Designing a minibinder for a bacterial polymerase beta nucleotidyltransferase domain-containing protein

Target sequence, possibly a single domain of the protein: MSLVATAADGMGLSAVTLDQICATLARFPQVAQGVLYGSRAKGNFKPGSDIDLTLRGEGLTLSLLGDIDAALDELLLPYQIDLSIYDQIGHAELVAHIDRVGRVIYQKQPESPAQTNPPKPKPAANPA

Starting binder, 64 residues: SDEELRARIFEEKREVRREYFPHLSLGEALEIRRQEREIRRGAPSPREEYREMRRLFEEIRRRV

Computed backbone of the complex, before any changes:
Amino acid sequence: MSLVATAADGMGLSAVTLDQICATLARFPQVAQGVLYGSRAKGNFKPGSDIDLTLRGEGLTLSLLGDIDAALDELLLPYQIDLSIYDQIGHAELVAHIDRVGRVIYQKQPESPAQTNPPKPKPAANPA
Amino acid sequence: SDEELRARIFEEKREVRREYFPHLSLGEALEIRRQEREIRRGAPSPREEYREMRRLFEEIRRRV
């Protein structure tokens, strides 16, 4: 099952934009999930609001995030993408925010499903 | 270390984007992203990449 990037209206991002981001993340096998949070996840964004995106996976480093960020920059999107590593966030209130409102916009297809359940879309999706 | 420099480049880029990109036109923001790509591709070492990125970030800060 592929993730469906159909929540564009709720986040103010087109399906094409979300697909471009997901395809870029898919080039990096260390990335297991991309979780959008902040104003776009809450639905109170402005047209120029940042894309707050935190990544989960094994082997993620800030150096690798630099490579991922550069790949996202090559899309030349009219948005700033603010990347972080979820497991390295040291601010408990930010982690709680992400846990509460985060929307999984990218899920790596499982190679080892025994470690994780299939991803559930956070509050933006109702089935499954 | 090289990992520390790469991490610092990323952190500083993120800070600059949070503070200044909302004040730039789309064309300006895209041109800066192209300049970042050129620096990354052309720098012979992470230390030189850091120096060039910092110069670019300082130039952006002056536009405010």
């Amino acid at each position: 099952m592929s993730l469906v990037a159909t929540a564009a209206d709720g986040m103010g991002l087109s399906a094409v934009t979300l697909d471009q981001i997901c395809a870029t993340l898919a080039r990096f096998p260390q990335v297991a999930q991309g979780v959008l949070y902040g104003s776009r996840a809450k639905g109170n964004f402005k047209p120029g609001s940042d894309i707050d995106l935190t990544l989960r996976g094994e082997g993620l480093t800030l150096s690798l995030l630099g490579d991922i960020d550069a790949a996202l920059d090559e899309l030349l999107l009219p948005y700033q993408i603010d990347l972080s590593i979820y497991d390295q966030i040291g601010h408990a209130e930010l982690v709680a925010h992400i846990d509460r409102v985060g929307r999984v916009i990218y899920q790596k297809q499982p190679e080892s499903p025994a470690q994780t359940n299939p991803p559930k879309p956070k509050p933006a999706a109702n089935p499954a | 270390s090289d990992e520390e420099l790469r991490a610092r480049i990323f952190e500083e880029k993120r800070e600059v984007r949070r503070e200044y990109f909302p004040h730039l036109s789309l064309g300006e923001a895209l041109e800066i992203r192209r300049q970042e790509r050129e620096i990354r591709r052309g720098a012979p070492s992470p230390r030189e990449e850091y120096r060039e990125m910092r110069r670019l970030f300082e130039e952006i800060r002056r536009r405010v």

The site on the target combines a helical stretch from L62 to E74, a loop carrying L76, L77, Y79 and Q80, and a strand from D82 to S84. All structures and outcomes here come from computation, and none has been measured.

Each design is made from, and compared with, the best so far, called the incumbent. The first incumbent is the starting binder, which cannot be placed reliably on the target. Below, target residues are marked as such, and all others belong to the binder.

Problem: Do R14H and F21S in helix 1, with L30W in helix 2, reduce the binder's hold on the target?

Solution: Yes, the predicted hold is reduced, and the incumbent stays. The replacements remove a positive charge, shrink an aromatic side chain and enlarge a leucine. Neither version docks convincingly, so contacts cannot explain the decline.

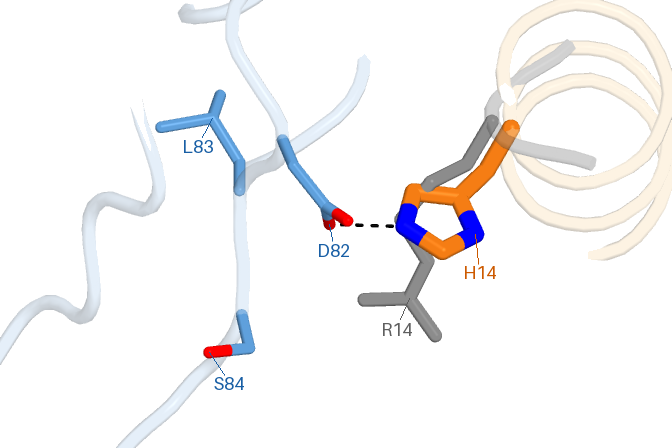
R14H is shown near target D82, L83 and S84, with the old side chain gray, the new one orange and target residues blue. Throughout, dashed lines are the polar contacts of just the one model drawn; the description keeps to bonds found in a majority of the models.

Problem: Compared with the incumbent, does the design with F10R in helix 1 have improved binding?

Solution: No, predicted binding declines, and the replacement is dropped. A hydrophobic ring becomes a flexible, charged chain, but again there is no dependable placement to interpret.

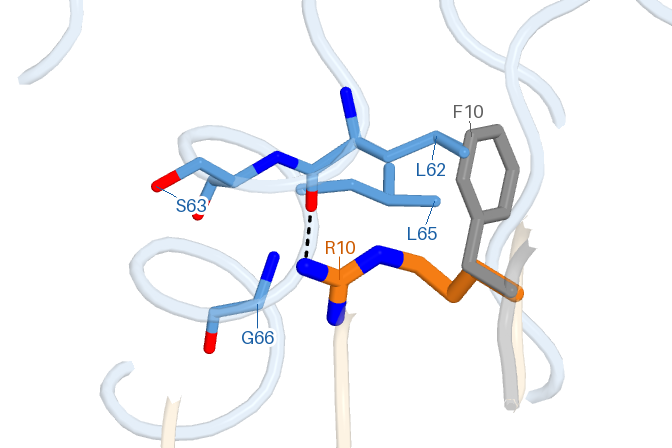
F10R is shown near target L62, S63, L65 and G66, with the old binder laid onto the new pose.

Problem: Do F10I in helix 1 and L26I in helix 2 strengthen binding?

Solution: No, modelled binding gets weaker, so the starting binder remains. Isoleucine branches close to the backbone and may suit these helices less well, though the docking is still too uncertain to supply a reason.

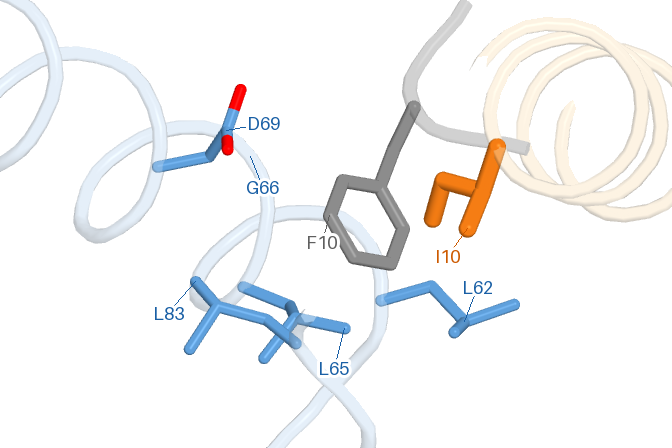
F10I is shown with target L62, L65, G66, D69 and L83.

Problem: Does R6K in helix 1 loosen the binder's hold?

Solution: No, the predicted hold becomes far firmer, and this design is the new incumbent. The binder now has a well-defined position, with K6 resting against target S63 and forming a salt bridge to target D67. Arginine is also positive, so the gain presumably reflects the fit of lysine's shorter, slimmer side chain.

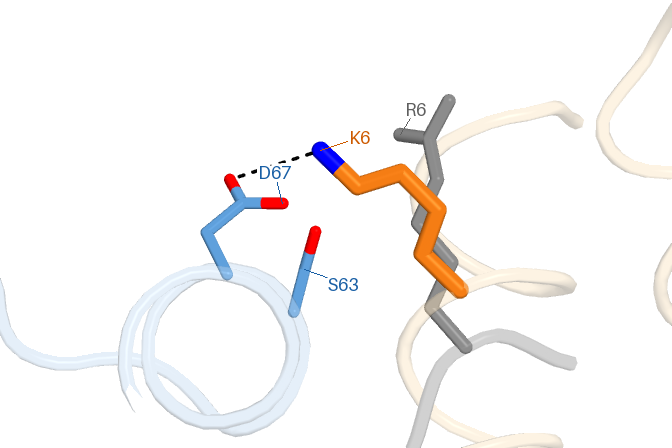
R6K is shown with target S63 and D67.

Problem: Does the version with A7F in helix 1 bind better than the incumbent?

Solution: No, computed binding declines sharply, and A7 is kept. Alanine sits against target L62, whereas the phenylalanine version has no reliable placement. The space probably fits a methyl group but not a ring.

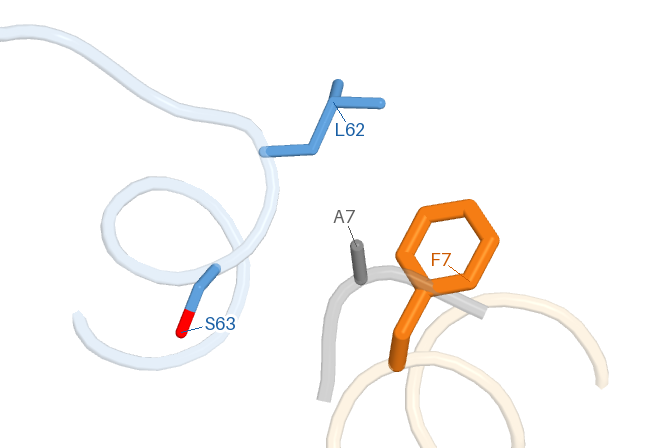
A7F is shown beside target L62 and S63.

Problem: Is binding strengthened by E3T and A7S, both in helix 1?

Solution: No, it is predicted to get much weaker, and the incumbent stands. E3 hydrogen-bonds to target S63 and A7 touches target L62, but after the replacements the docking becomes uncertain. A polar serine may suit that leucine poorly, although its effect cannot be separated from that of E3T.

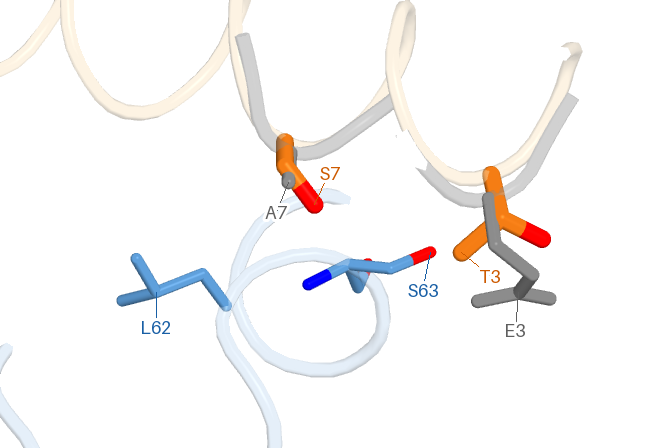
A7S and E3T are shown with target L62 and S63.

Problem: Does L30A in helix 2 reduce how well the binder holds on?

Solution: No, the modelled hold becomes firmer, and L30A joins the incumbent. L30 only grazes target L77, and A30 makes no lasting contact. The leucine seems dispensable and alanine favors helices, but no new contact accounts for the gain.

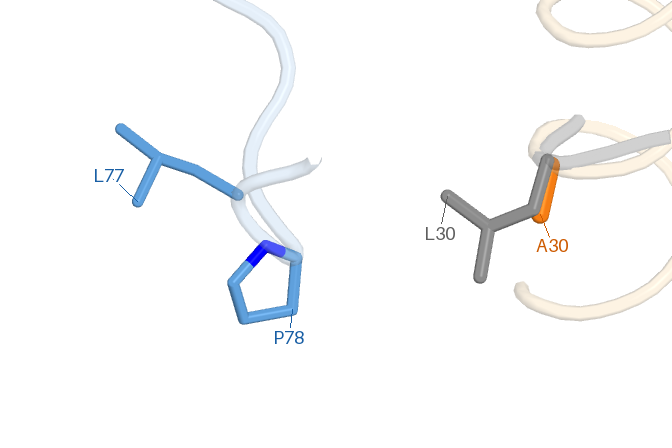
L30A is shown near target L77 and P78.

Problem: Against the incumbent, is binding improved by R18Q in helix 1 with R33F and R37M in helix 2?

Solution: No, predicted binding falls steeply, and the arginines stay. R18 forms a salt bridge with target D82, and R33 hydrogen-bonds to target Q80 and the backbone of target Y79. R37 lies against target D73 and L76, pairing with the aspartate's charge. The variant has no trustworthy placement, plausibly because it loses so much positive charge opposite an acidic surface.

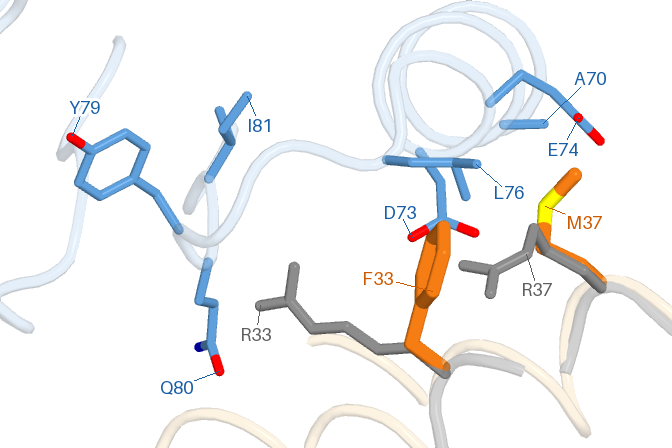
R33F and R37M are shown near target D73, L76, Y79 and Q80, with the variant laid onto the earlier design's pose.

Problem: Do R40W and R41K in helix 2 strengthen binding?

Solution: No, computed binding gets weaker, and neither is kept. Both arginines form salt bridges with target E74. W40 still leans on target A70, as R40 does, but has no charge to offer, and K41 makes no steady contact. R37 also loses touch with target L76. Leaving target E74 without these partners is a likely cost.

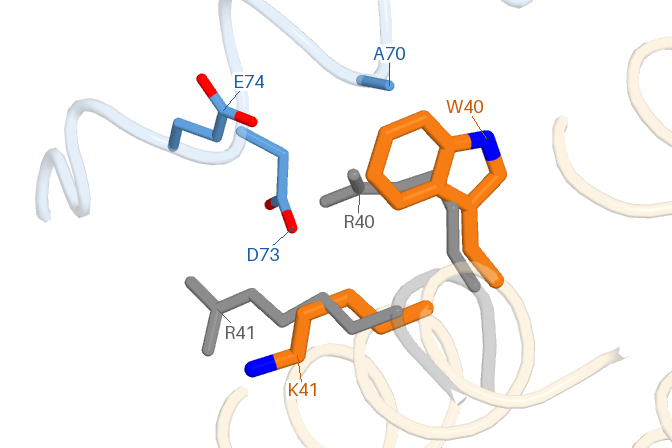
R40W and R41K are shown with target A70, D73 and E74.

Problem: Is the hold reduced by R33K and R40K in helix 2?

Solution: No, the predicted hold is about the same, and the incumbent stays. K33 trades the hydrogen bonds to target Y79 and Q80 for a salt bridge with target D73. K40 remains on target A70 but switches its bridge from target E74 to target D67. Meanwhile R17 gains a bridge to target D73, E36 brings a like charge near that residue, and R37 leaves target D73 and L76. With charge conserved, the gains and losses appear to cancel.

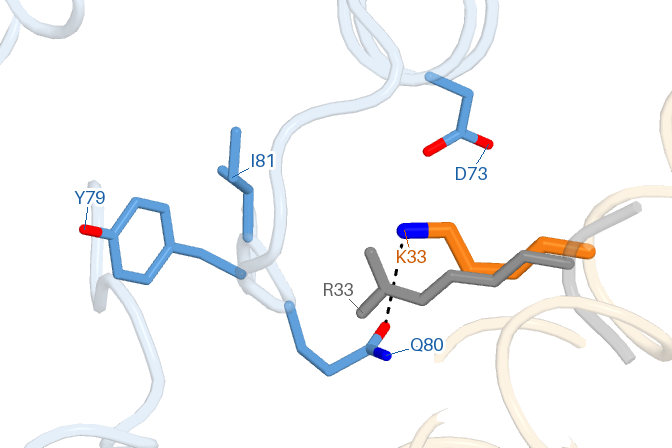
R33K is shown with target D73, Y79, Q80 and I81.

Problem: Does the design with F21M in helix 1 and R33G in helix 2 improve on the incumbent?

Solution: No, modelled binding declines, and both are discarded. F21 rests on target Q80, which M21 only brushes, and G33 loses the hydrogen bonds to target Y79 and Q80. Both replacements thin the contact with the target's loop, and glycine may also destabilize the helix.

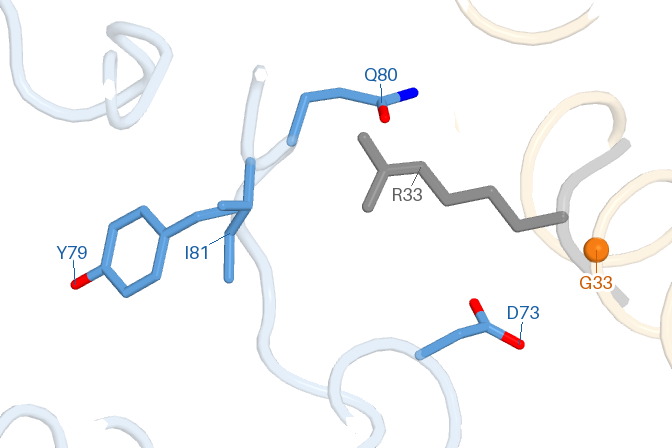
R33G is shown with target D73, Y79, Q80 and I81.

Problem: Does E3L in helix 1, with R47L and F57W in helix 3, strengthen binding?

Solution: Yes, predicted binding strengthens, and all three enter the incumbent. L3 gives up the hydrogen bond to target S63 and scarcely reaches it, while positions 47 and 57 have no steady target contact before or after. Elsewhere R14 settles against target D82, R40 gains a salt bridge to target D73, and R17 loses its bridge to target D69. The benefit may be indirect, and no single replacement can be credited.

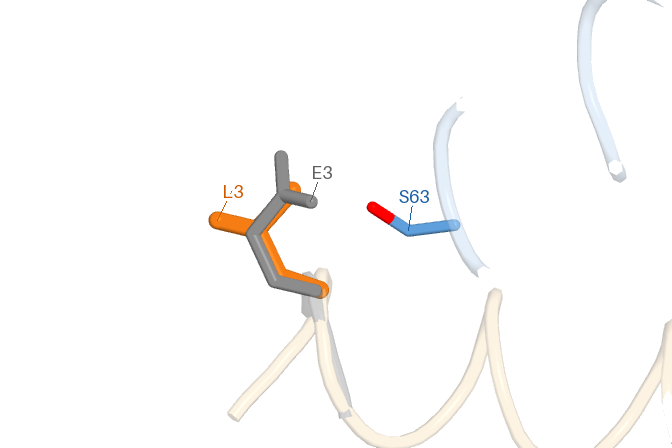
E3L is shown beside target S63.

Problem: Do E15A in helix 1, E36A in helix 2 and P44R in a loop weaken the hold?

Solution: Yes, the computed hold is greatly reduced, and the incumbent is unchanged. None of these positions steadily touches the target in either version. Yet R37 loses its packing and salt bridge with target D73, while K13 gains a bridge to that residue and R17 to target D69 and D73. Removing a loop proline and two negative charges might shift the helices, but the contacts do not settle the cause.

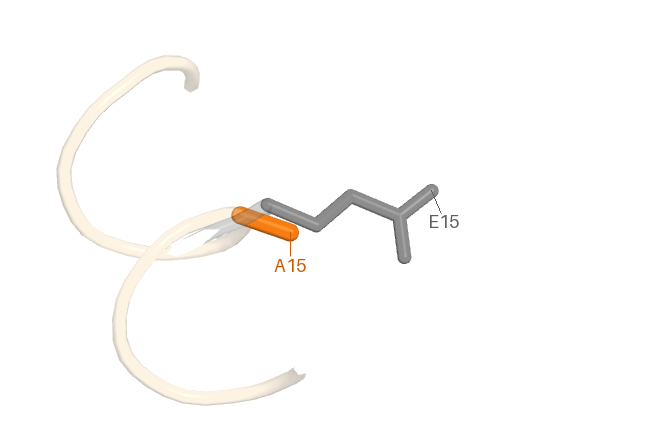
E15A is shown, with no target residue close enough to be drawn.

Problem: Compared with the incumbent, do L3D and E11L in helix 1 give improved binding?

Solution: Yes, predicted binding improves, and both are carried forward. Where L3 hardly meets target S63, D3 nestles against it and forms a hydrogen bond, although A7 loses contact with that serine. L11 lies against target L62 as E11 does, now matching one hydrophobic side chain with another. Either replacement, or both, could supply the gain.

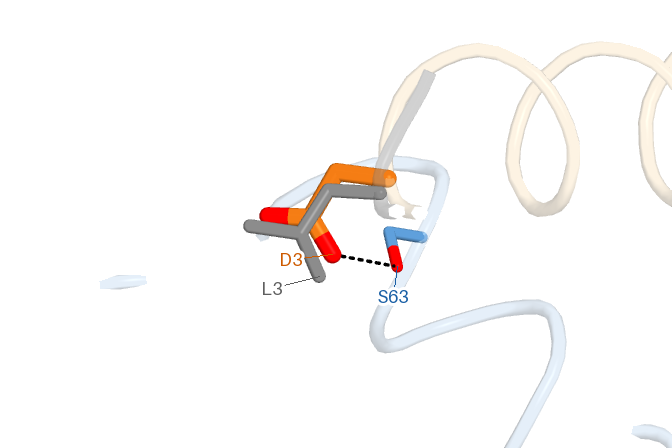
L3D is shown beside target S63.

Problem: Does F21W in helix 1 strengthen binding?

Solution: No, modelled binding gets far weaker, and F21 stays. Both rings rest on target Q80, but with tryptophan, R17 exchanges its hydrogen bond to that residue for salt bridges with target D69 and D73. K13 also pairs with target D73, while R37 loses its packing and bridge there. The larger ring seems to force a poorer arrangement, much like that of the design containing P44R.

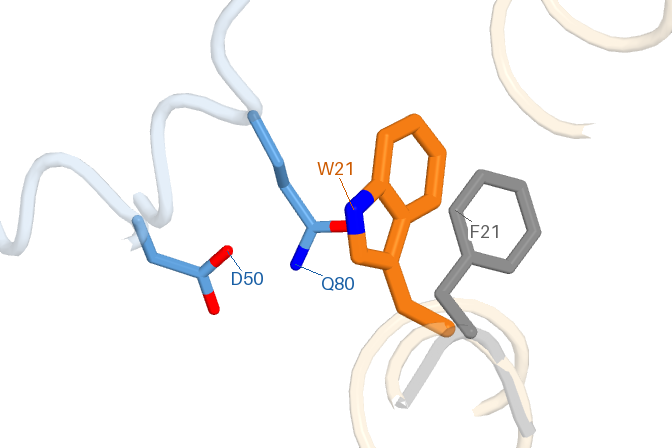
F21W is shown with target D50 and Q80.

Problem: Do K6T and R18N in helix 1 reduce the binder's hold?

Solution: Yes, the predicted hold drops greatly, and neither is adopted. K6 touches target S63 and bridges to target D67, and R18 bridges to target D82. With short, neutral side chains in their place, the binder no longer docks reliably. These charge pairs probably help anchor helix 1, though their separate shares are unknown.

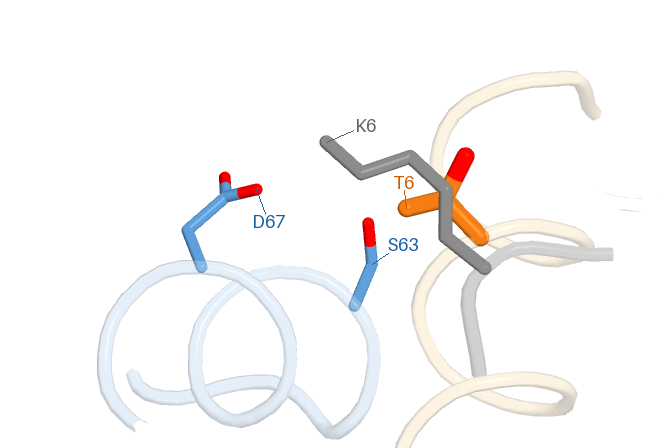
K6T is shown near target S63 and D67, with the variant laid onto the earlier design's pose.

The best design overall carries E3D (by way of leucine), R6K, E11L, L30A, R47L and F57W. It has a confidently modelled interface and is predicted to bind far better than the starting binder.

Final sequence: SDDELKARIFLEKREVRREYFPHLSLGEAAEIRRQEREIRRGAPSPLEEYREMRRLWEEIRRRV

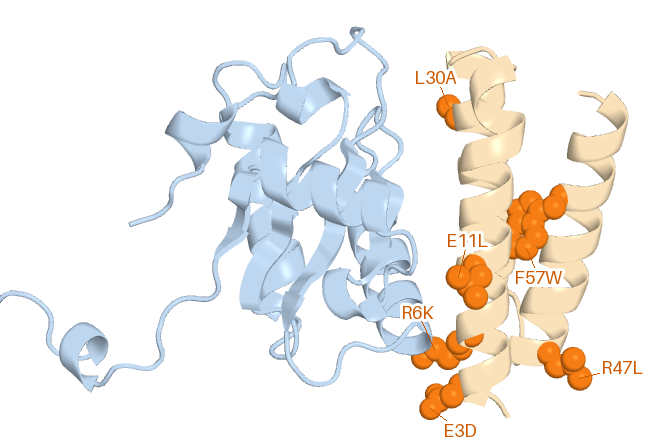
The whole final complex is shown with the target pale blue, the binder pale orange and the side chains that differ from the start as orange spheres.

Against this target, the predictions favor a closely fitted hydrophobic patch bordered by positive charges. On helix 1, a small A7 and a nonpolar L11 meet target L62, while F10 covers target L62, L65, G66, D69 and L83. D3 hydrogen-bonds to target S63, R14 to the backbone of target L83, and R17 to target Q80, on which F21 also rests.

Lysine at position 6, facing target D67, is the clearest single gain. Other long, positive side chains serve the remaining acids: K13 pairs with target D69, R18 with target D82, R33 and R37 with target D73, and R40 and R41 with target E74. In this design R33 also hydrogen-bonds to the backbone of target L77. Lysines at 33 and 40 are tolerated together, and alanine is preferred to leucine at 30.

The predictions argue against larger rings at 7 and 21, against replacing F10, and against combinations that neutralize the positive residues facing the target's acids. They also favor overall fit above added salt bridges, since a design can gain new charge pairs and still fare far worse, even when its replacements lie outside the interface.